The target is a DUF2691 domain-containing protein.

Target sequence: MNKIGIYLEVPEDNYNLNIESILELFLKIENYNWRITENDVLAKINDDWETYRFLSGEKFGNGSNLKKELQEIDYYPIFLNLEAYQPEITILEIKNTPIYNISEFLNSKCSLKVVIIDCYEIAIFVKNIKDFPSIQQEILSQGYENFRFIDKSANWRFS

Starting minibinder: MTAKEYREKIASLEVKLAALLVEINAYKAEHGRDATYSQKYRGLSRDIMQTKLYIRLSKAKLVKQIAREARQ

Structure prediction before any mutation:
């Protein structure tokens, strides 16, 4: 299987990004521990847009806390990189896992990586895509644009 | 703030946004695919996105203010 991820864009004239909805197509967020390698977000707080950091700016946290924030915060992520790890993988092992490109992602124990650039471009890399046509249909039904699959030959940098 | 004042604020923010877009596009043209890894690009991108959000917020407040002034 050559497909390792998806690319999509949020409509500029109707910003509808729901990170939870996209991620839950692939995994249950609460069942993983997460690393955040880019965390530059705006959130709407008291009718104003303020600087915000998921997981209070920590680099590591549990999926239950991340899921709660994804549900409760009205976010506008400028640059956001999230990485999911099975719970048995220790923080020390994660810290020793460099992921700067597709090859490193594929060789790592990271189950899924999300990359958000300029609020609008989203790439998701995942090791266990089981139902590509259903994923494409669901993404398009939620109103995202420029959907395409990412394959192993793509030249992506994550940082 | 009056509807006129909101229109003036929106116009000022749109001028700022246009200038930022010129700057970021020039930066991308000079630096190519590596632009997104620089602190200058990230600062420009943040300023652009924040300005877009303030324009959207101000337009929503303008709609409400127009309705308020029409009742008077």
């Amino acid at each position: 299987m050559n497909k390792i991820g998806i690319y999509l864009e949020v409509p500029e004239d109707n910003y509808n990004l729901n990170i939870e909805s996209i991620l839950e197509l692939f995994l249950k967020i609460e069942n993983y521990n997460w690393r955040i390698t880019e965390n530059d977000v705006l959130a709407k707080i008291n009718d104003d847009w303020e600087t915000y950091r998921f997981l209070s700016g920590e680099k590591f946290g549990n999926g239950s806390n991340l899921k709660k924030e994804l549900q409760e915060i009205d976010y506008y992520p400028i640059f956001l990189n999230l990485e999911a790890y099975q719970p048995e993988i220790t923080i020390l092992e994660i810290k020793n896992t460099p992921i700067y490109n597709i090859s490193e992602f594929l060789n790592s124990k990271c189950s899924l990586k999300v990359v958000i650039i300029d609020c609008y471009e989203i790439a998701i890399f995942v090791k266990n895509i089981k139902d590509f046509p259903s994923i494409q249909q669901e993404i398009l039904s939620q109103g995202y644009e420029n959907f395409r699959f990412i394959d192993k030959s793509a030249n992506w940098r994550f940082s | 703030m009056t509807a006129k004042e909101y229109r003036e604020k929106i116009a000022s923010l749109e001028v700022k946004l246009a200038a930022l877009l010129v700057e970021i596009n020039a930066y991308k043209a000079e630096h190519g695919r590596d632009a997104t890894y620089s602190q200058k690009y990230r600062g420009l991108s943040r300023d652009i996105m924040q300005t877009k959000l303030y324009i959207r917020l101000s337009k929503a407040k303008l709609v409400k203010q127009i309705a308020r002034e029409a009742r008077q």

Nothing here was measured, as the structures and the effects on binding all came from a model.

The first step was T36K+Y41H+M49K. In the starting binder, Thr36 had no steady partner, Tyr41 lay against the target's Phe79 and hydrogen-bonded to its Asp118, and Met49 rested on target residues Asp118, Cys119 and Tyr120. The combination was predicted to diminish binding. The model could not place this variant reliably, so the cause is uncertain, though a charge in place of the greasy methionine is one suspect.

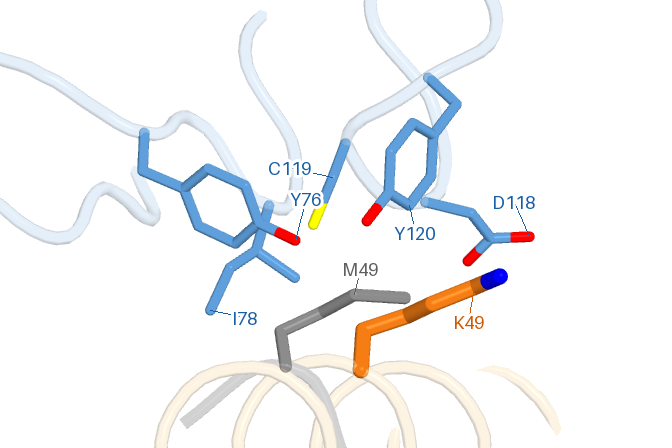
M49K near the target's Asp118, Cys119 and Tyr120, with the old side chain in gray, the new one in orange and target residues in blue. Dashes in these pictures mark polar contacts in a single prediction; a bond that most other predictions lack is treated as absent in the text.

Step two, again from the start, was L53V, at a leucine that touched the target's Leu42, Trp49 and Tyr76. Predicted binding diminished. No dependable structure emerged, but valine is shorter and less comfortable in a helix, so it may have failed to reach this hydrophobic patch.

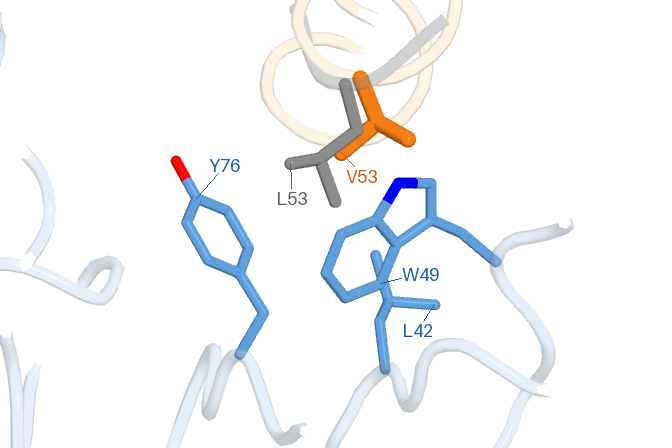
L53V laid onto the earlier design's pose, beside target residues Leu42, Trp49 and Tyr76.

Next came R33D+S45V+L57T. Binder Ser45 contacted the target's Phe79 and hydrogen-bonded to its Asp118, while Arg33 and Leu57 only grazed target Asn155 and Asp47, respectively. Binding was predicted to stay about the same, and the start remained the current lead. The variant's placement was uncertain, so it was unclear whether each mutation was harmless or their effects cancelled.

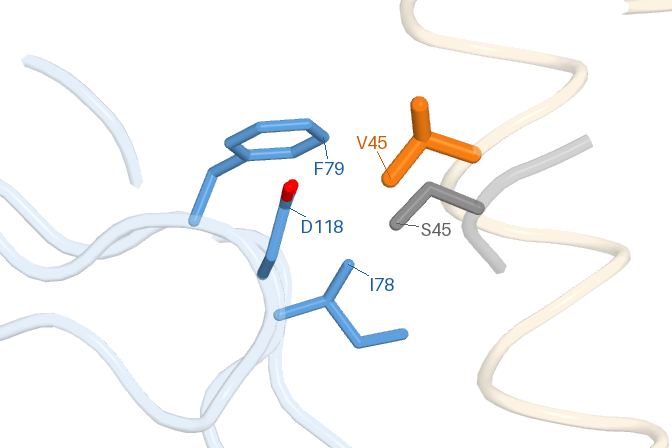
S45V with the target's Ile78, Phe79 and Asp118.

In Q50R+K52M+Q65E, the original Gln50 leaned on target Leu42, Lys52 formed a salt bridge with target Glu12, and Gln65 had no lasting contact. The model expected these mutations to diminish binding. It offered no trustworthy geometry, but methionine cannot form a salt bridge, which may have been part of the cost.

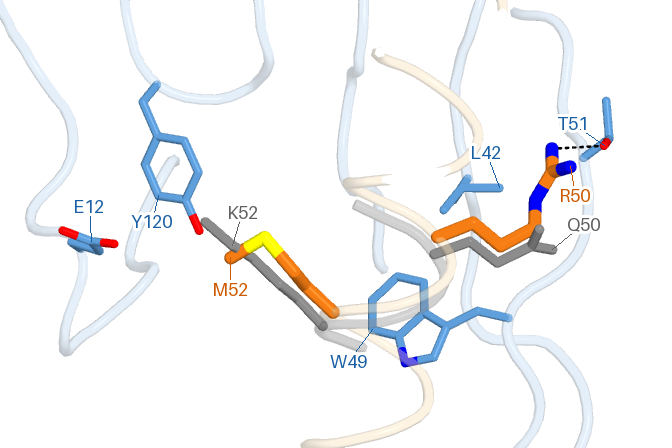
K52M and Q50R among target residues Glu12, Leu42, Trp49 and Tyr120.

Step five took T36K alone, at the helix 2 threonine that lacked a steady partner. This was predicted to boost binding, and the variant became the current lead. Lys36 lay along the target's Ile117 and formed salt bridges with its Asp118 and Glu121. Lysine probably suited the spot because its hydrocarbon stem could cover the isoleucine while its charged tip reached the acids. Contacts also shifted along binder helix 3, where Met49 picked up target Tyr15 and Lys52 gained a hydrogen bond to target Tyr120.

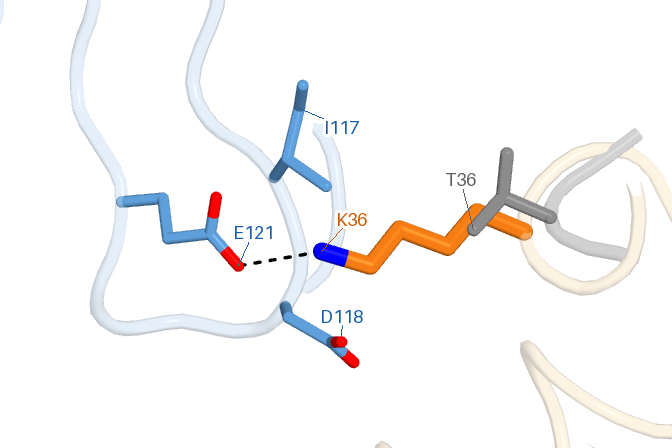
T36K beside the target's Ile117, Asp118 and Glu121.

With Lys36 in place, Y37F removed the hydroxyl from a tyrosine that sat against the target's Arg157 and Ser159 and hydrogen-bonded to the Arg157 backbone. The predicted boost to binding was large, making this the current lead. Phe37 gave up the hydrogen bond, kept both neighbours and added target Phe79. Better seating of the ring against that aromatic side chain plausibly outweighed the lost bond.

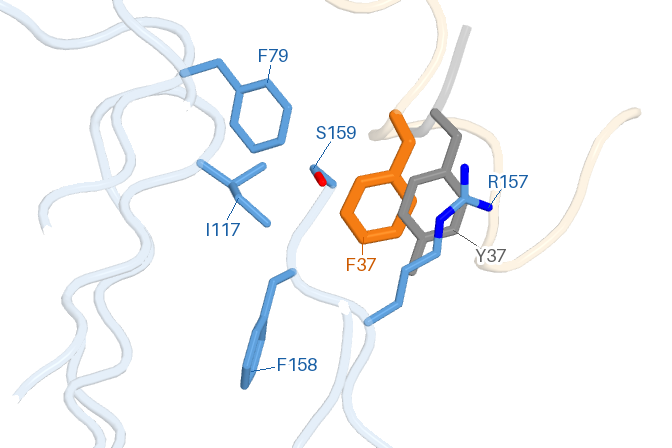
Y37F with target residues Phe79, Arg157 and Ser159.

Step seven was R33T+L53Y+L57R. In the current lead, Arg33 brushed target Asn155, Leu53 rested on target Trp49 and Tyr76, and Leu57 on target Asp47 and Trp49. Together the mutations were predicted to diminish binding sharply. Thr33 found no partner, Tyr53 traded Tyr76 for the target's Lys44 and Asp47, and Arg57 only hydrogen-bonded to the Asp47 backbone. Binder Met49 also lost target Tyr15 and Cys119. New polar contacts apparently did not repay the disturbed packing, although no single mutation could be blamed.

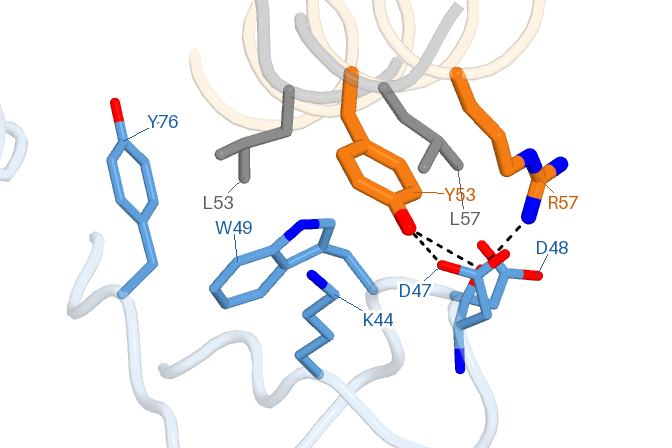
L53Y and L57R near the target's Lys44, Asp47, Trp49 and Tyr76.

K36Y replaced the lysine that, in the current lead, covered target Ile117 and paired with target Glu121. Modelled binding was greatly diminished. Tyr36 still touched Ile117 but had no salt bridge, suggesting that the charge supplied much of the lysine's value.

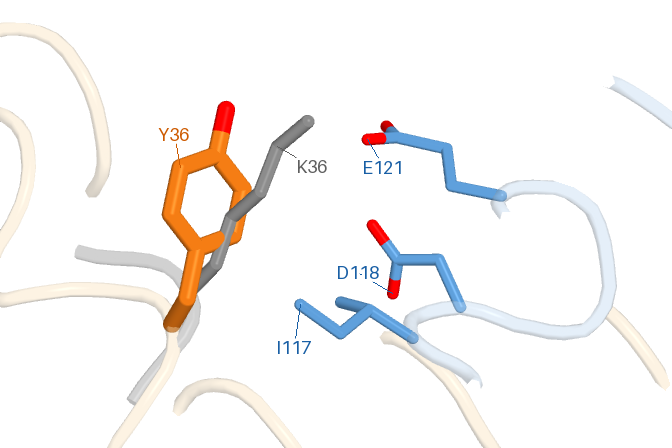
K36Y alongside target residues Ile117, Asp118 and Glu121.

K36R+Y41F+K61A changed that same lysine, along with Tyr41, which hydrogen-bonded to target Asp118, and Lys61, which paired with target Asp47. This set was predicted to diminish binding heavily. Arg36 bonded to the backbone of target Arg157 instead of meeting Glu121, Phe41 hardly reached Asp118, and Ala61 had no steady contact. Binder Phe37 also came off target Phe79. Any of these losses could have mattered, and keeping a positive charge at position 36 did not by itself preserve the salt bridge.

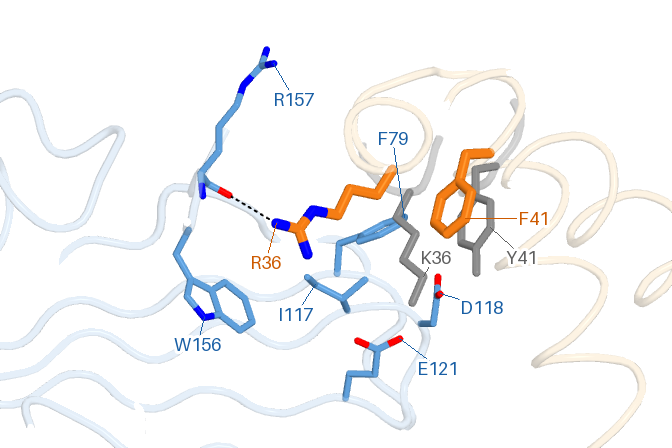
K36R and Y41F with the target's Phe79, Asp118, Glu121 and Arg157.

Step ten was F37N+R42K+K61R. Phe37 had been nestled among target Phe79, Arg157 and Ser159, Arg42 bridged to target Glu38 while lying on Phe79, and Lys61 paired with target Asp47. Predicted binding diminished steeply, and the model settled on no clear arrangement. Losing both a ring and a flat guanidinium group beside Phe79 is a possible explanation.

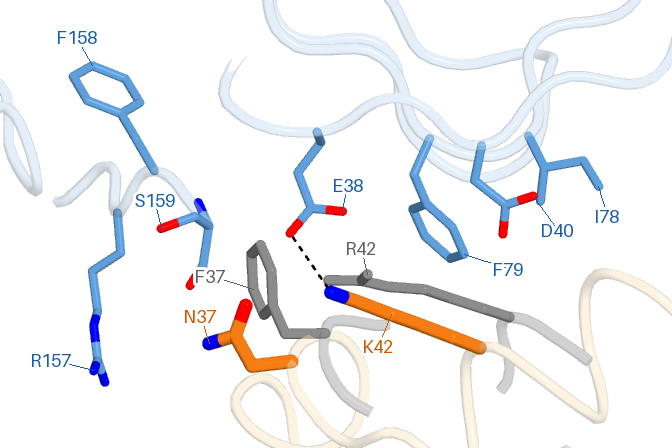
F37N and R42K near target residues Glu38, Phe79, Arg157 and Ser159.

L57P altered the helix 3 leucine lying against the target's Asp47 and Trp49. It was expected to diminish binding by a wide margin. Pro57 made no steady contact, and binder Lys61, one turn along, lost its salt bridge to Asp47. Proline lacks the backbone NH that a helix needs, so local distortion probably added to the lost packing.

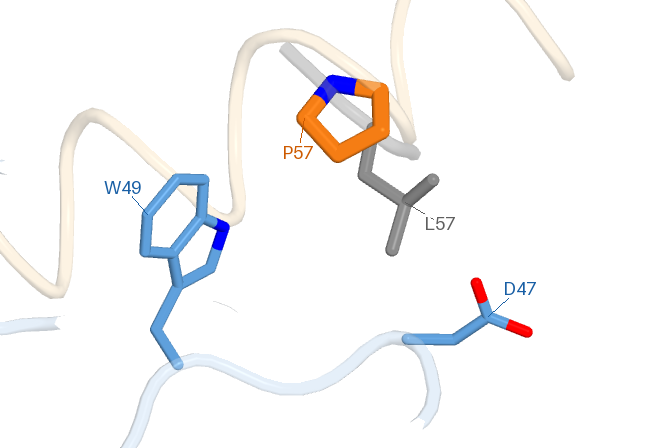
L57P beside the target's Asp47 and Trp49.

Step twelve combined F37Y+Y41H+L57D. Beforehand, Phe37 touched target Phe79, Arg157 and Ser159, Tyr41 bonded to target Asp118, and Leu57 lay on target Asp47 and Trp49. The model predicted a boost to binding, and all three mutations passed into the current lead. The restored Tyr37 held on to Phe79 this time, added target Ile117 and regained its bond to the Arg157 backbone. His41 only skimmed Asp118. Asp57 formed a salt bridge with target Lys44 and a hydrogen bond to Trp49, while binder Tyr54 gained contacts with target Asp48 and the Trp49 backbone. The aspartate's polar partners offer an appealing explanation, but no variant isolated its contribution.

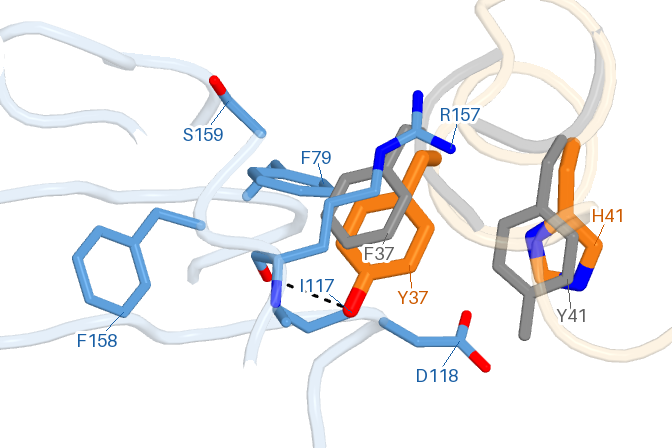
F37Y and Y41H among target residues Phe79, Ile117, Asp118 and Arg157.

From there, Y37L+H41M+R46E changed that tyrosine, the histidine at the edge of target Asp118, and an arginine stretched over target Leu42 and Ile78. Binding was predicted to be much diminished. Leu37 scarcely reached target Arg157 and Ser159, and Met41 stayed marginal. Glu46 kept the arginine's packing and hydrogen-bonded to target Thr51, but sat close to target Asp40. Both charge repulsion and the missing ring may have contributed.

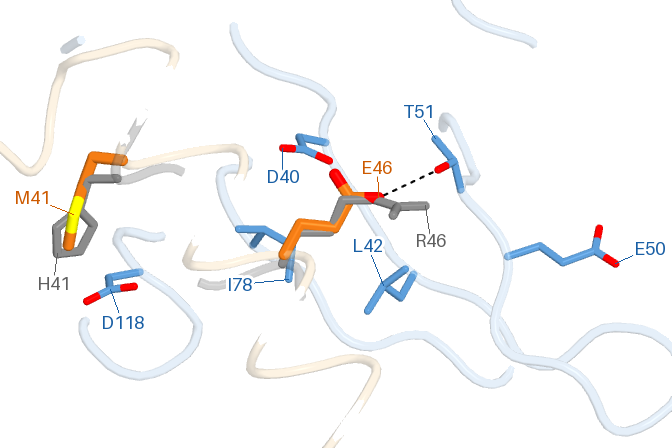
R46E and H41M with the target's Asp40, Leu42, Thr51, Ile78 and Asp118.

In L53F+R56I+D57I, the outgoing Leu53 contacted target Trp49 and Tyr76, Arg56 hydrogen-bonded to that Tyr76, and Asp57 engaged target Lys44 and Trp49. The mutations strongly diminished computed binding. There was no reliable complex to inspect, but isoleucine side chains cannot make those polar bonds, and phenylalanine may have crowded the leucine's site.

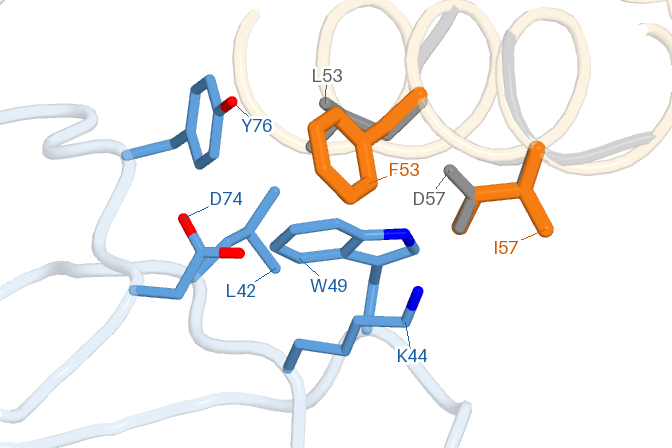
L53F and D57I laid onto the earlier design's pose, near target residues Lys44, Trp49 and Tyr76.

Step fifteen was Y37D+K52F+Y54I. Tyr37 occupied the site between target Phe79 and Arg157, Lys52 bonded to target Glu12 and Tyr120, and Tyr54 both packed against and hydrogen-bonded to target Asp48 and Trp49. The prediction was for severely diminished binding. Neither Asp37 nor Phe52 held a contact, Ile54 just brushed Trp49, and binder Asp34 lost its salt bridge to Arg157. The cost was probably spread across the interface.

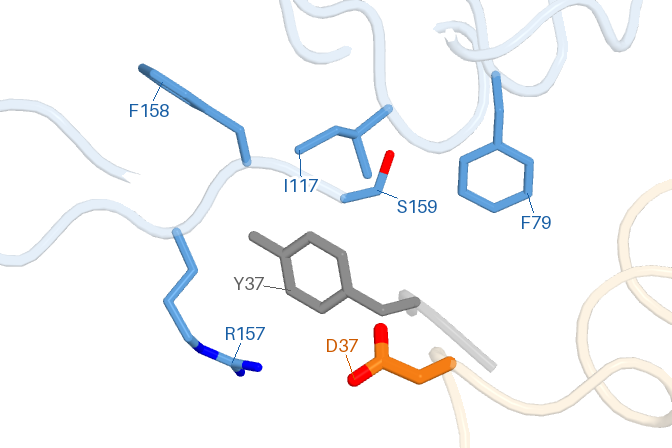
Y37D with the target's Phe79, Ile117, Arg157 and Ser159.

H41N exchanged the histidine that only lightly touched target Asp118. It was predicted to diminish binding, even though Asn41 hydrogen-bonded to Asp118 and binder Lys28 gained a salt bridge to the same acid. Meanwhile, binder Tyr37 lost its packing against target Ile117, as did Tyr54 against target Asp48. Those losses, or asparagine's poor fit in helices, might account for a result that the local contacts did not explain.

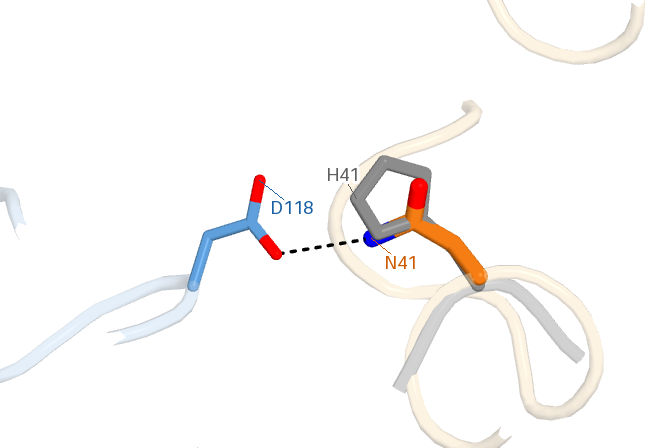
H41N beside the target's Asp118.

Y37L was then made alone, at the tyrosine contacting target Phe79, Ile117, Arg157 and Ser159. This one mutation greatly diminished predicted binding. Leu37 retained only a glancing contact with Ser159. Hydrophobicity alone seemed insufficient here, and the site probably needed the reach and flat face of an aromatic ring.

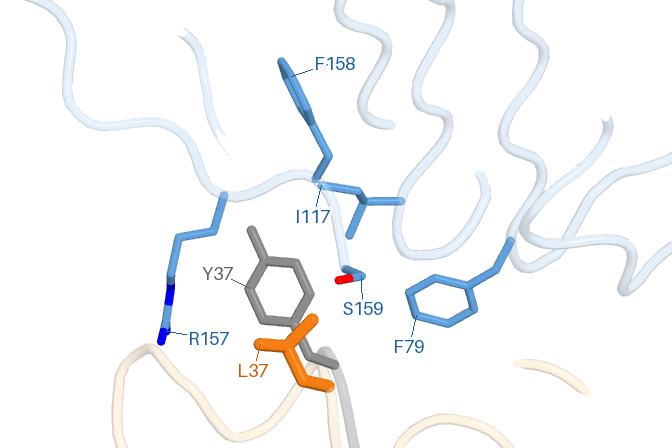
Y37L among target residues Phe79, Ile117, Arg157 and Ser159.

Step eighteen was M49K+K52M+Y54R. Met49 was surrounded by the target's Tyr15, Leu42, Tyr76, Ile78, Cys119 and Tyr120, Lys52 bonded to target Glu12 and Tyr120, and Tyr54 to target Asp48 and Trp49. The trio was predicted to diminish binding substantially, with no convincing placement on the target. Burying a lysine in the methionine's largely nonpolar pocket would likely be costly, though that effect could not be separated from the other two mutations.

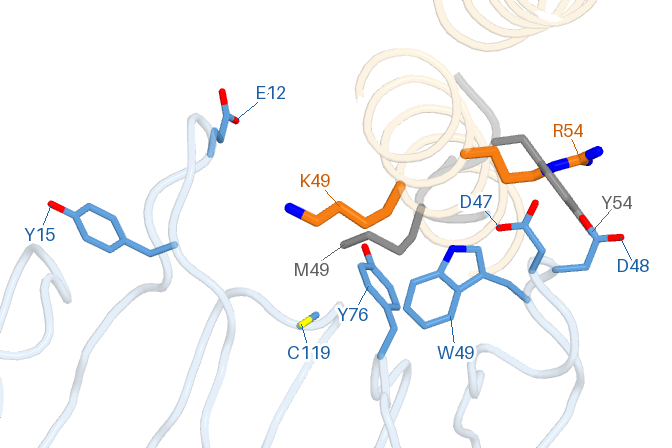
M49K and Y54R near the target's Tyr15, Asp48, Trp49, Tyr76 and Cys119.

The best design overall was the lead from step twelve, which was predicted to bind far better than the start. It differed by T36K+Y41H+L57D, since position 37 had returned to tyrosine.

Final sequence: MTAKEYREKIASLEVKLAALLVEINAYKAEHGRDAKYSQKHRGLSRDIMQTKLYIRDSKAKLVKQIAREARQ

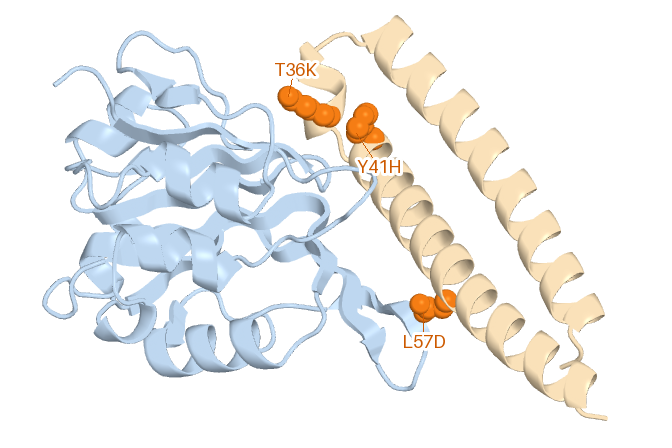
The whole final complex, with the target in pale blue, the binder in pale orange and the side chains that differ from the start as orange spheres.

For this target, the predictions favored two features on binder helix 2, each supported by single mutations. One was a lysine at position 36, spanning target Ile117 to reach Glu121. The other was phenylalanine or tyrosine at 37, ideally seated against target Phe79 as well as Arg157 and Ser159. On helix 3 they favored a hydrophobic centre, with Leu53 against target Trp49 and Tyr76 and Met49 in the neighbouring pocket, although Met49 was only ever changed alongside other residues.

Around that centre, the best model matched charges: binder Asp34, Arg42, Lys52, Asp57 and Lys61 met target Arg157, Glu38, Glu12, Lys44 and Asp47, respectively, while binder Tyr54 held target Asp48 and Trp49. The individual worth of these contacts was less certain. The predictions argued against a nonaromatic residue at 37, tyrosine at 36, valine at 53, proline at 57 and asparagine at 41, despite the hydrogen bond that asparagine added. More tentatively, they also disfavored lysine at 49 and an acid at 46, next to the target's Asp40.